The binder, an antibody Fv, starts out covering a charge-rich patch in the middle of its target's sequence, along with a few residues near either end of the chain. The target is bS20, a protein of the bacterial small ribosomal subunit.

Target sequence: MANIKSAIKRVEVNEKKRVSNSKQLSAMRTEVKRVEKAVEANDTDNAKSLFQSASKHIDKAAQKGIIHQNAANRQKSRLANKINAL

Starting design: VH: QVQLVQSGAEVKKPGASVKVSCKASGYNFTIFIMNWVRQATGQGLEWMGGMLPKLGATGYAQKFQGRVTMTTNTAISTAYMELSSLRSEDTAVYYCVRSYYDFEKQEVPGALHPWGQGTLVTVSS VL: QSVLTQPPSASGTPGQRVTISCSGSSSNIGRYGVSWYQQLPGTAPKLLIYSDDMRHSGVPDRFSGSKSGTSASLAIGGLQSEDEADYYCAAWDDSLDDGFVFGGGTRLTVL

Predicted starting complex, target first:
Amino acid sequence: MANIKSAIKRVEVNEKKRVSNSKQLSAMRTEVKRVEKAVEANDTDNAKSLFQSASKHIDKAAQKGIIHQNAANRQKSRLANKINAL
Amino acid sequence: QVQLVQSGAEVKKPGASVKVSCKASGYNFTIFIMNWVRQATGQGLEWMGGMLPKLGATGYAQKFQGRVTMTTNTAISTAYMELSSLRSEDTAVYYCVRSYYDFEKQEVPGALHPWGQGTLVTVSS
Amino acid sequence: QSVLTQPPSASGTPGQRVTISCSGSSSNIGRYGVSWYQQLPGTAPKLLIYSDDMRHSGVPDRFSGSKSGTSASLAIGGLQSEDEADYYCAAWDDSLDDGFVFGGGTRLTVL
């Protein structure tokens, strides 16, 4: 039987994957991170509420052309799936 | 509602074993870590270990390695913690508690929620 | 001895602000998110704060968390009699075989 320690190893954060740091993009990323932190704490109600705010920022970024609409849709779907699994 | 319901109180003699159950409802049992935390009367919280059912993976705190076994029955969404070679110092309330596991990032979970109601195990001569 | 260090007790009067400290190391608080738990007498712990400073849903905004380096703090403003409880900090620790570690707990008395 596999050891839980090998299954829950630390993961290095790759800082090089960061996109350009406009104010709009930074605000979106902050909102997305807050949803992820709520998911990681199994805080379903807070994650749902934060998802509404994050979705608005994601949609606004897509409207302004900062990200493509397909990227916006994938991000929203990814977050929704995490929340729905809680 | 996510809910963890534990088995009832146990009285054991030194040298015996105890197996506490924790039945989960309201979420996908297999993709979250089930942790066990104990608390002796009037004392602090002590993490014993955890298990991730989907991968069959366990991790035990060093203090309990060799005495603790954590298993699950996924068909009935139930986790078990068995502690062997009991001593009086093992008298405590035993809690099951869920934590998140991020399969994508393989990141360590940050918080414990929700908690079971606790199971008192008394070890006395 | 607990891995994370908390004062064993704290006190305040209704309406005051109290803080509870939690001291750790680079292998836990310095690297992983801190969570805080409230335990009322005879009950299971309840998650108050996660990821250093995020309130769990349903927790009043008079509870707040913060972290600096390897130390964390729980602040309770507008203290109420129902806040009388034991408070625990926790974090993941990767120094020995990976696992959750807790502070020794702080008993808060509301005078």

All structures and binding outcomes here are computed predictions, not experimental measurements. Binder residues are labelled VH (heavy chain) or VL (light chain) and numbered sequentially along each chain. Each variant is made from, and compared with, the baseline, meaning the best design so far.

## Variant 1: VL S57D + VL D94E

VL S57, in CDR-L2, hydrogen-bonds to target D43 through both backbone and side chain, while VL D94 only grazes target R10. What happens when they become aspartate and glutamate?

Result: The variant ranks far worse, and its pose cannot be modelled reliably. Repulsion between the new aspartate and target D43 is plausible, but neither mutation is tested alone.

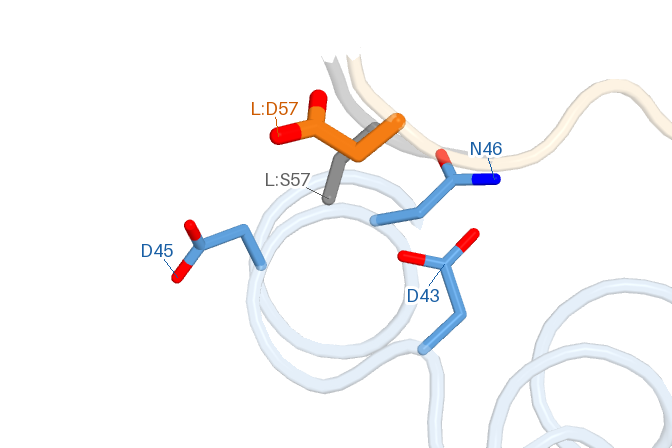
VL S57D near target D43, D45 and N46, with the old side chain gray, the new one orange and target residues blue. Here and below, any dashes link polar atoms that lie close in one sampled model; the text follows the consensus of the predictions, so the two can differ.

## Variant 2: VH Y100F

VH Y100, in CDR-H3, rests against target V39, E40 and L86. How does removing its hydroxyl affect the design?

Result: The mutation is predicted to weaken binding. No dependable pose emerges, so we can only infer that the ring alone does not replace tyrosine here.

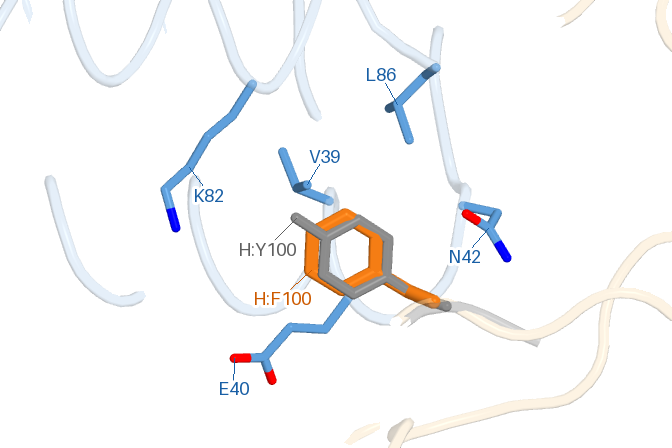
VH Y100F with target V39, E40, N42, K82 and L86.

## Variant 3: VH Y101I

The next residue, VH Y101, lies against target A7 and hydrogen-bonds to its backbone. What does isoleucine do here?

Result: This is expected to be a much weaker binder, with an uncertain placement. Isoleucine has neither a ring nor a hydrogen-bonding side chain, and either loss could matter.

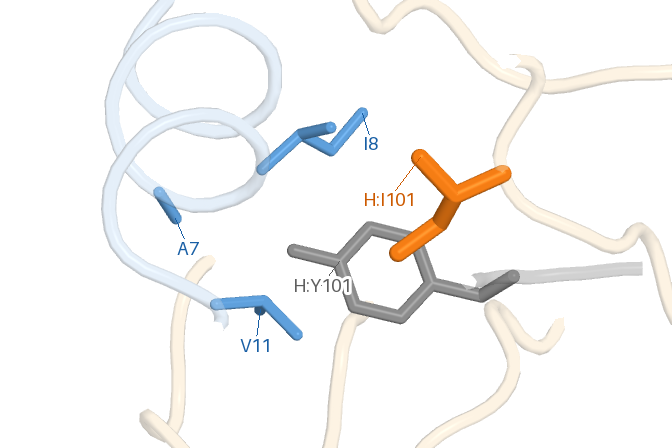
VH Y101I beside target A7, I8 and V11.

## Variant 4: VH G50I

VH G50, in CDR-H2, makes only marginal contact with target I4. What follows from adding a branched hydrophobic side chain?

Result: The variant is far inferior by the score and has no trustworthy pose. There may be too little room for isoleucine where glycine sits.

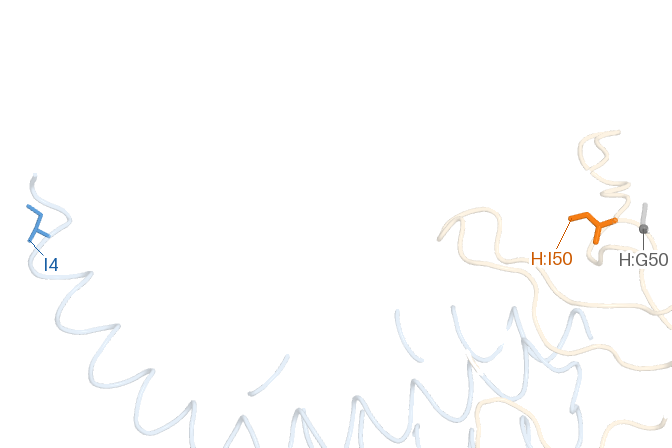
VH G50I near target I4.

## Variant 5: VH G26K + VH Y100M + VL R55L

VH G26, in CDR-H1, has no stable target contact. VH Y100 touches target V39, E40 and L86, and the backbone of VL R55 hydrogen-bonds to target N46. How do lysine, methionine and leucine fare?

Result: Together they are predicted to be very harmful, leaving the binding geometry unresolved. Losing the tyrosine may contribute, as variant 2 suggests, but the effects cannot be separated.

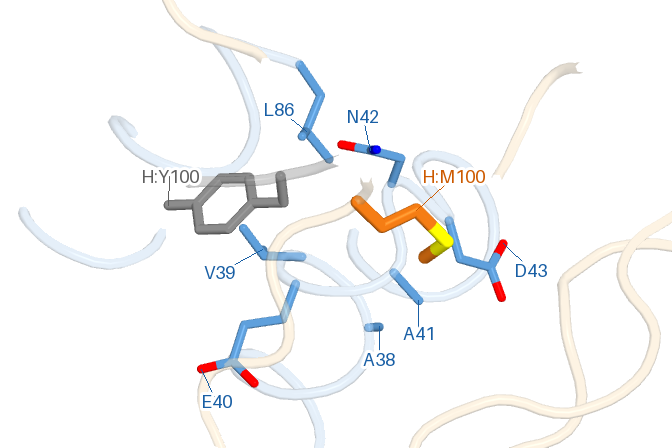
VH Y100M overlaid on the earlier pose, with target residues including V39, E40 and L86.

## Variant 6: VH E107D + VL Y50D + VL D94F

VH E107 sits near the like-charged target E40, and VL D94 brushes target R10. The framework residue VL Y50 lies across target K37, A38, A41 and D43, hydrogen-bonding to D43 and N46. What comes of changing all three?

Result: The design ranks far worse, without a reliable pose. Trading a broad ring for an acid beside target D43 is a likely cause, although the other mutations may share the blame.

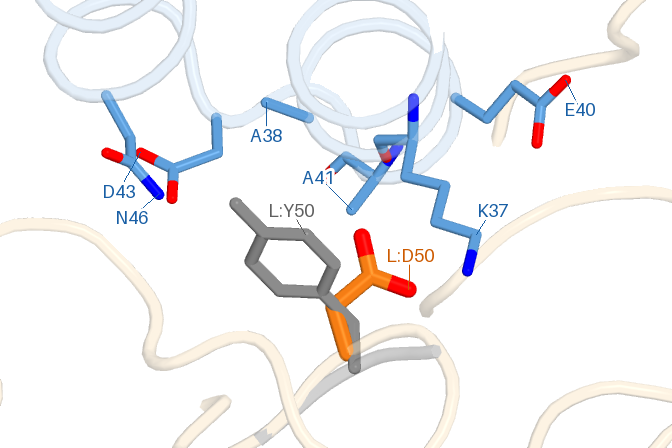
VL Y50D overlaid on the earlier pose, with target residues including K37, A41, D43 and N46.

## Variant 7: VH Y101I + VH D102E

VH Y101 contacts target A7, while VH D102 forms a salt bridge with target K82 and lies near target E40. What happens when isoleucine is paired with a longer acid?

Result: The pair is predicted to weaken binding greatly, and its contacts are uncertain. VH Y101I alone also ranks far worse, so the glutamate evidently does not rescue it.

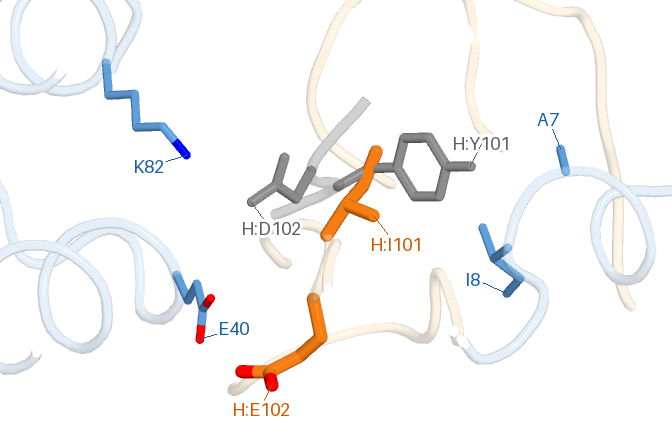
VH Y101I + VH D102E overlaid on the earlier pose, with target A7, I8, E40 and K82.

## Variant 8: VH A111P

VH A111, late in CDR-H3, sits against target A41. How does proline behave in its place?

Result: The mutation is predicted to be helpful and joins the baseline. Proline keeps the same contact with target A41, so the contacts do not explain the gain. Its ring may steady the loop in a suitable shape.

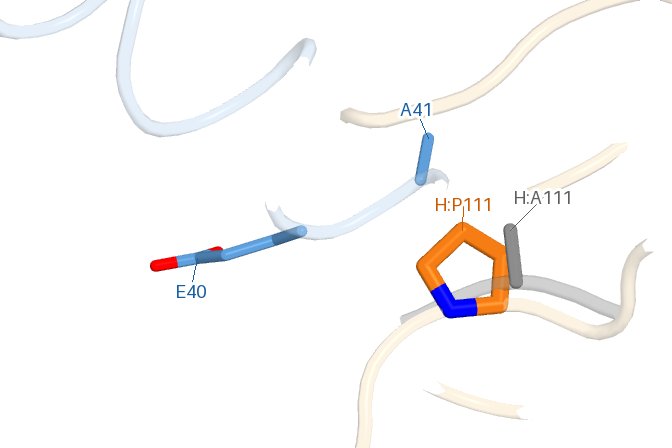
VH A111P beside target E40 and A41.

## Variant 9: VH S99E + VL Y50F

VH S99 just reaches target N42. VL Y50 covers target K37, A38 and A41 and hydrogen-bonds to target D43 and N46. What is the effect of adding a charge at one and removing a hydroxyl at the other?

Result: A much weaker binder is expected, and no clear pose is found. Phenylalanine cannot make the hydroxyl's bonds, and glutamate may be costly to bury; either could be responsible.

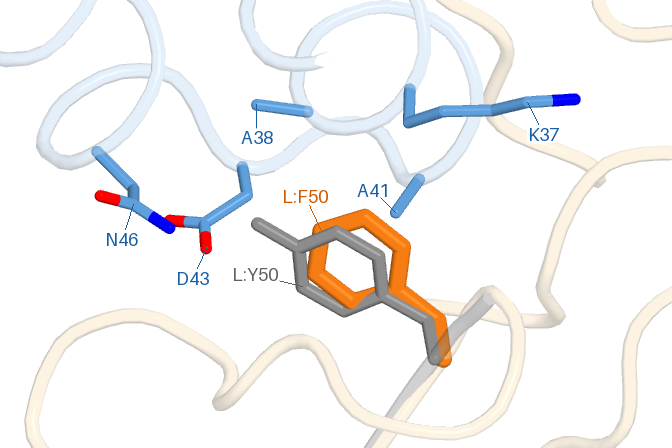
VL Y50F overlaid on the earlier pose, with target K37, A38, A41, D43 and N46.

## Variant 10: VH F32H

VH F32, in CDR-H1, leans on target N42 and L86. What does a smaller, polar ring do?

Result: The mutation is predicted to be harmless but no better, and is not kept. Histidine hydrogen-bonds to target N42, while the backbone of VH H113 loses its bond to that residue. The gains and losses may cancel.

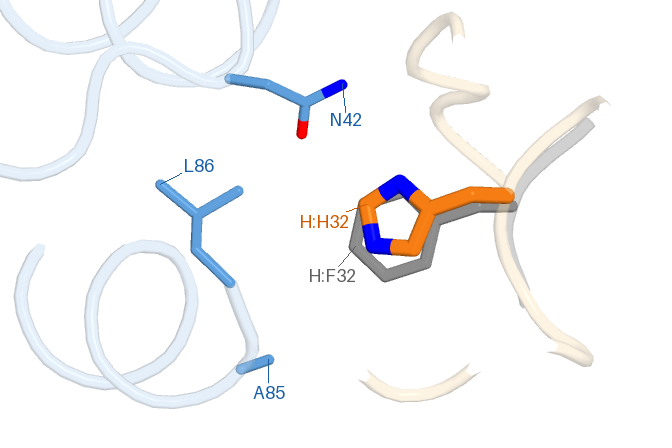
VH F32H with target N42, A85 and L86.

## Variant 11: VH M34T + VL H56R

VH M34 makes no lasting contact with the target, whereas VL H56 touches target D43. How do threonine and arginine compare?

Result: The variant ranks better, and both mutations are carried forward. The pose shifts, with VH F32 leaving target N42 and VL S57 losing its side-chain bond to target D43. Arginine still touches D43 and may suit its negative charge, but no salt bridge appears, and the contacts leave the gain unexplained.

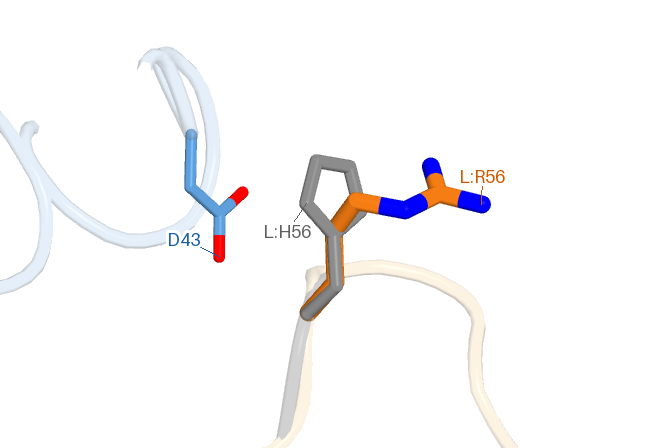
VL H56R beside target D43, with the old binder overlaid on the new pose.

## Variant 12: VH P53L + VH P109S + VL G33D

VH P109, in CDR-H3, touches target I8. Neither VH P53, in CDR-H2, nor VL G33, in CDR-L1, consistently reaches the target. What happens when these prolines and the glycine are replaced?

Result: The combination is predicted to strengthen binding and becomes the baseline. VH S109 hydrogen-bonds to target K37 and E40, and VL D33 forms a salt bridge with K37, though it also lies near the like-charged E40. VH L53 stays out of steady contact.

Elsewhere, the VH G110 backbone gains a bond to target E40, and VL S57 bonds to target D43 and the N46 backbone. VH F32 and VH Y100 let go of target L86, and VH Y100 also leaves target V39. The new polar network probably outweighs that lost packing, but no single mutation can take the credit.

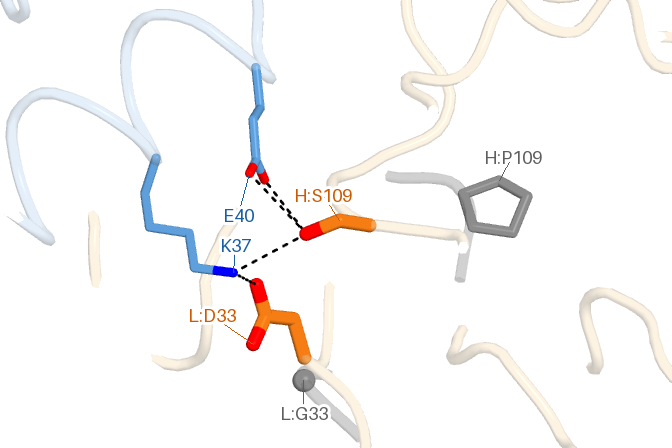
VH P109S + VL G33D with target K37 and E40, the old binder overlaid on the new pose.

## Variant 13: VL Y50H

VL Y50 still spans target K37, A38, A41 and D43, with hydrogen bonds to D43 and N46. How does histidine serve here?

Result: By the score, it is far inferior. Histidine retains only the packing against target A41 and the bond to D43. The smaller ring seems unable to cover the helix and reach N46 as tyrosine does.

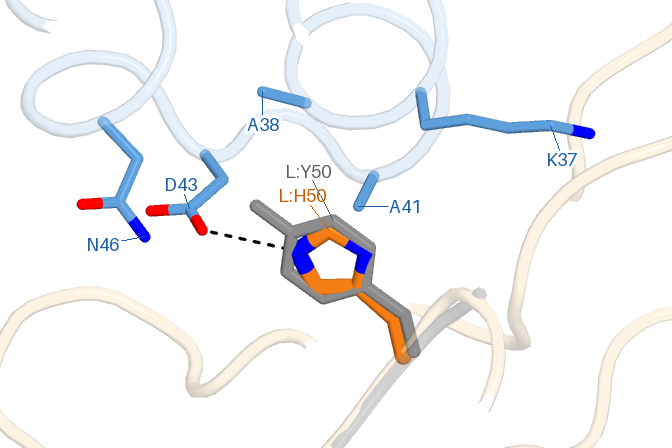
VL Y50H with target K37, A38, A41, D43 and N46.

## Variant 14: VH Y100K

VH Y100 now rests only against target E40. What does a positive charge do beside that acid?

Result: The variant ranks far worse. Lysine touches target E40 without forming a salt bridge, and VH S109 loses its bond to target K37. Taken with variant 2, this suggests that the whole tyrosine, hydroxyl included, helps position CDR-H3.

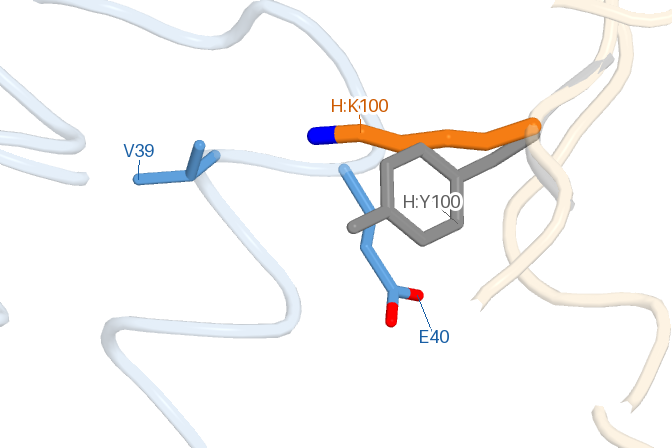
VH Y100K with target V39 and E40, the old binder overlaid on the new pose.

## Variant 15: VL S51D

VL S51, in CDR-L2, lies against target K37. What does a negative charge do beside that lysine?

Result: The mutation is predicted to be harmful. Aspartate touches target K37 but gains no salt bridge. The contacts give no clear cause, though another acid near VL D33 and VL D53 may concentrate too much charge.

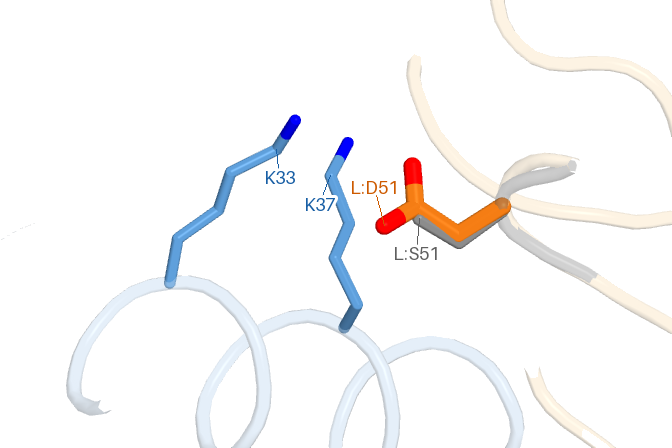
VL S51D with target K33 and K37, the old binder overlaid on the new pose.

## What the target wants from a binder

The best design is variant 12, which ranks far better than the start and has a confidently predicted interface. It carries VH M34T + VH P53L + VH P109S + VH A111P + VL G33D + VL H56R.

Final design: VH: QVQLVQSGAEVKKPGASVKVSCKASGYNFTIFITNWVRQATGQGLEWMGGMLLKLGATGYAQKFQGRVTMTTNTAISTAYMELSSLRSEDTAVYYCVRSYYDFEKQEVSGPLHPWGQGTLVTVSS VL: QSVLTQPPSASGTPGQRVTISCSGSSSNIGRYDVSWYQQLPGTAPKLLIYSDDMRRSGVPDRFSGSKSGTSASLAIGGLQSEDEADYYCAAWDDSLDDGFVFGGGTRLTVL

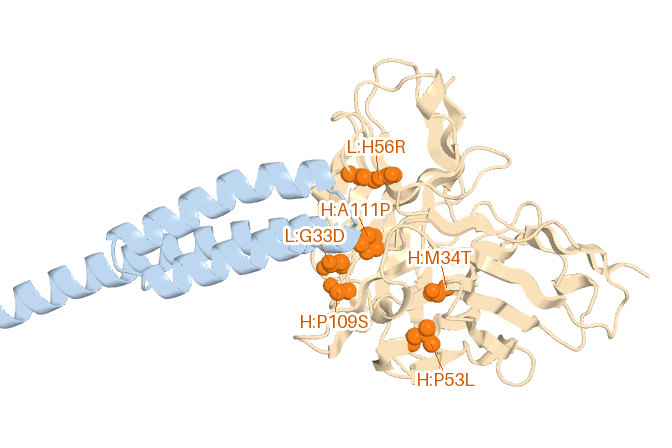
The whole final complex, with the target pale blue, the binder pale orange and side chains that differ from the start as orange spheres.

The predictions favor a binder centred on the mostly helical target stretch from R34 to N46. They prefer tyrosine at VL 50, covering target K37, A38 and A41 while bonding to D43 and N46, and tyrosine at VH 100, against target E40. Proline at VH 111 suits the contact with target A41.

Around this core, the favored design is largely polar. Serine at VH 109 and aspartate at VL 33, tested only within a group, engage target K37, and the serine and VH G110 backbone bond to target E40. VL D53 and VL M54 meet target R34, while VL S57 bonds to target D43 and N46.

The predictions argue against replacing either tyrosine and, at least in the starting design, against isoleucine at VH 50 or VH 101. Acids beside target D43 are also suspect, although that evidence comes from combined mutations. An opposite charge nearby is not enough to justify a mutation: lysine at VH 100 and aspartate at VL 51 form no salt bridge, and both are expected to weaken binding.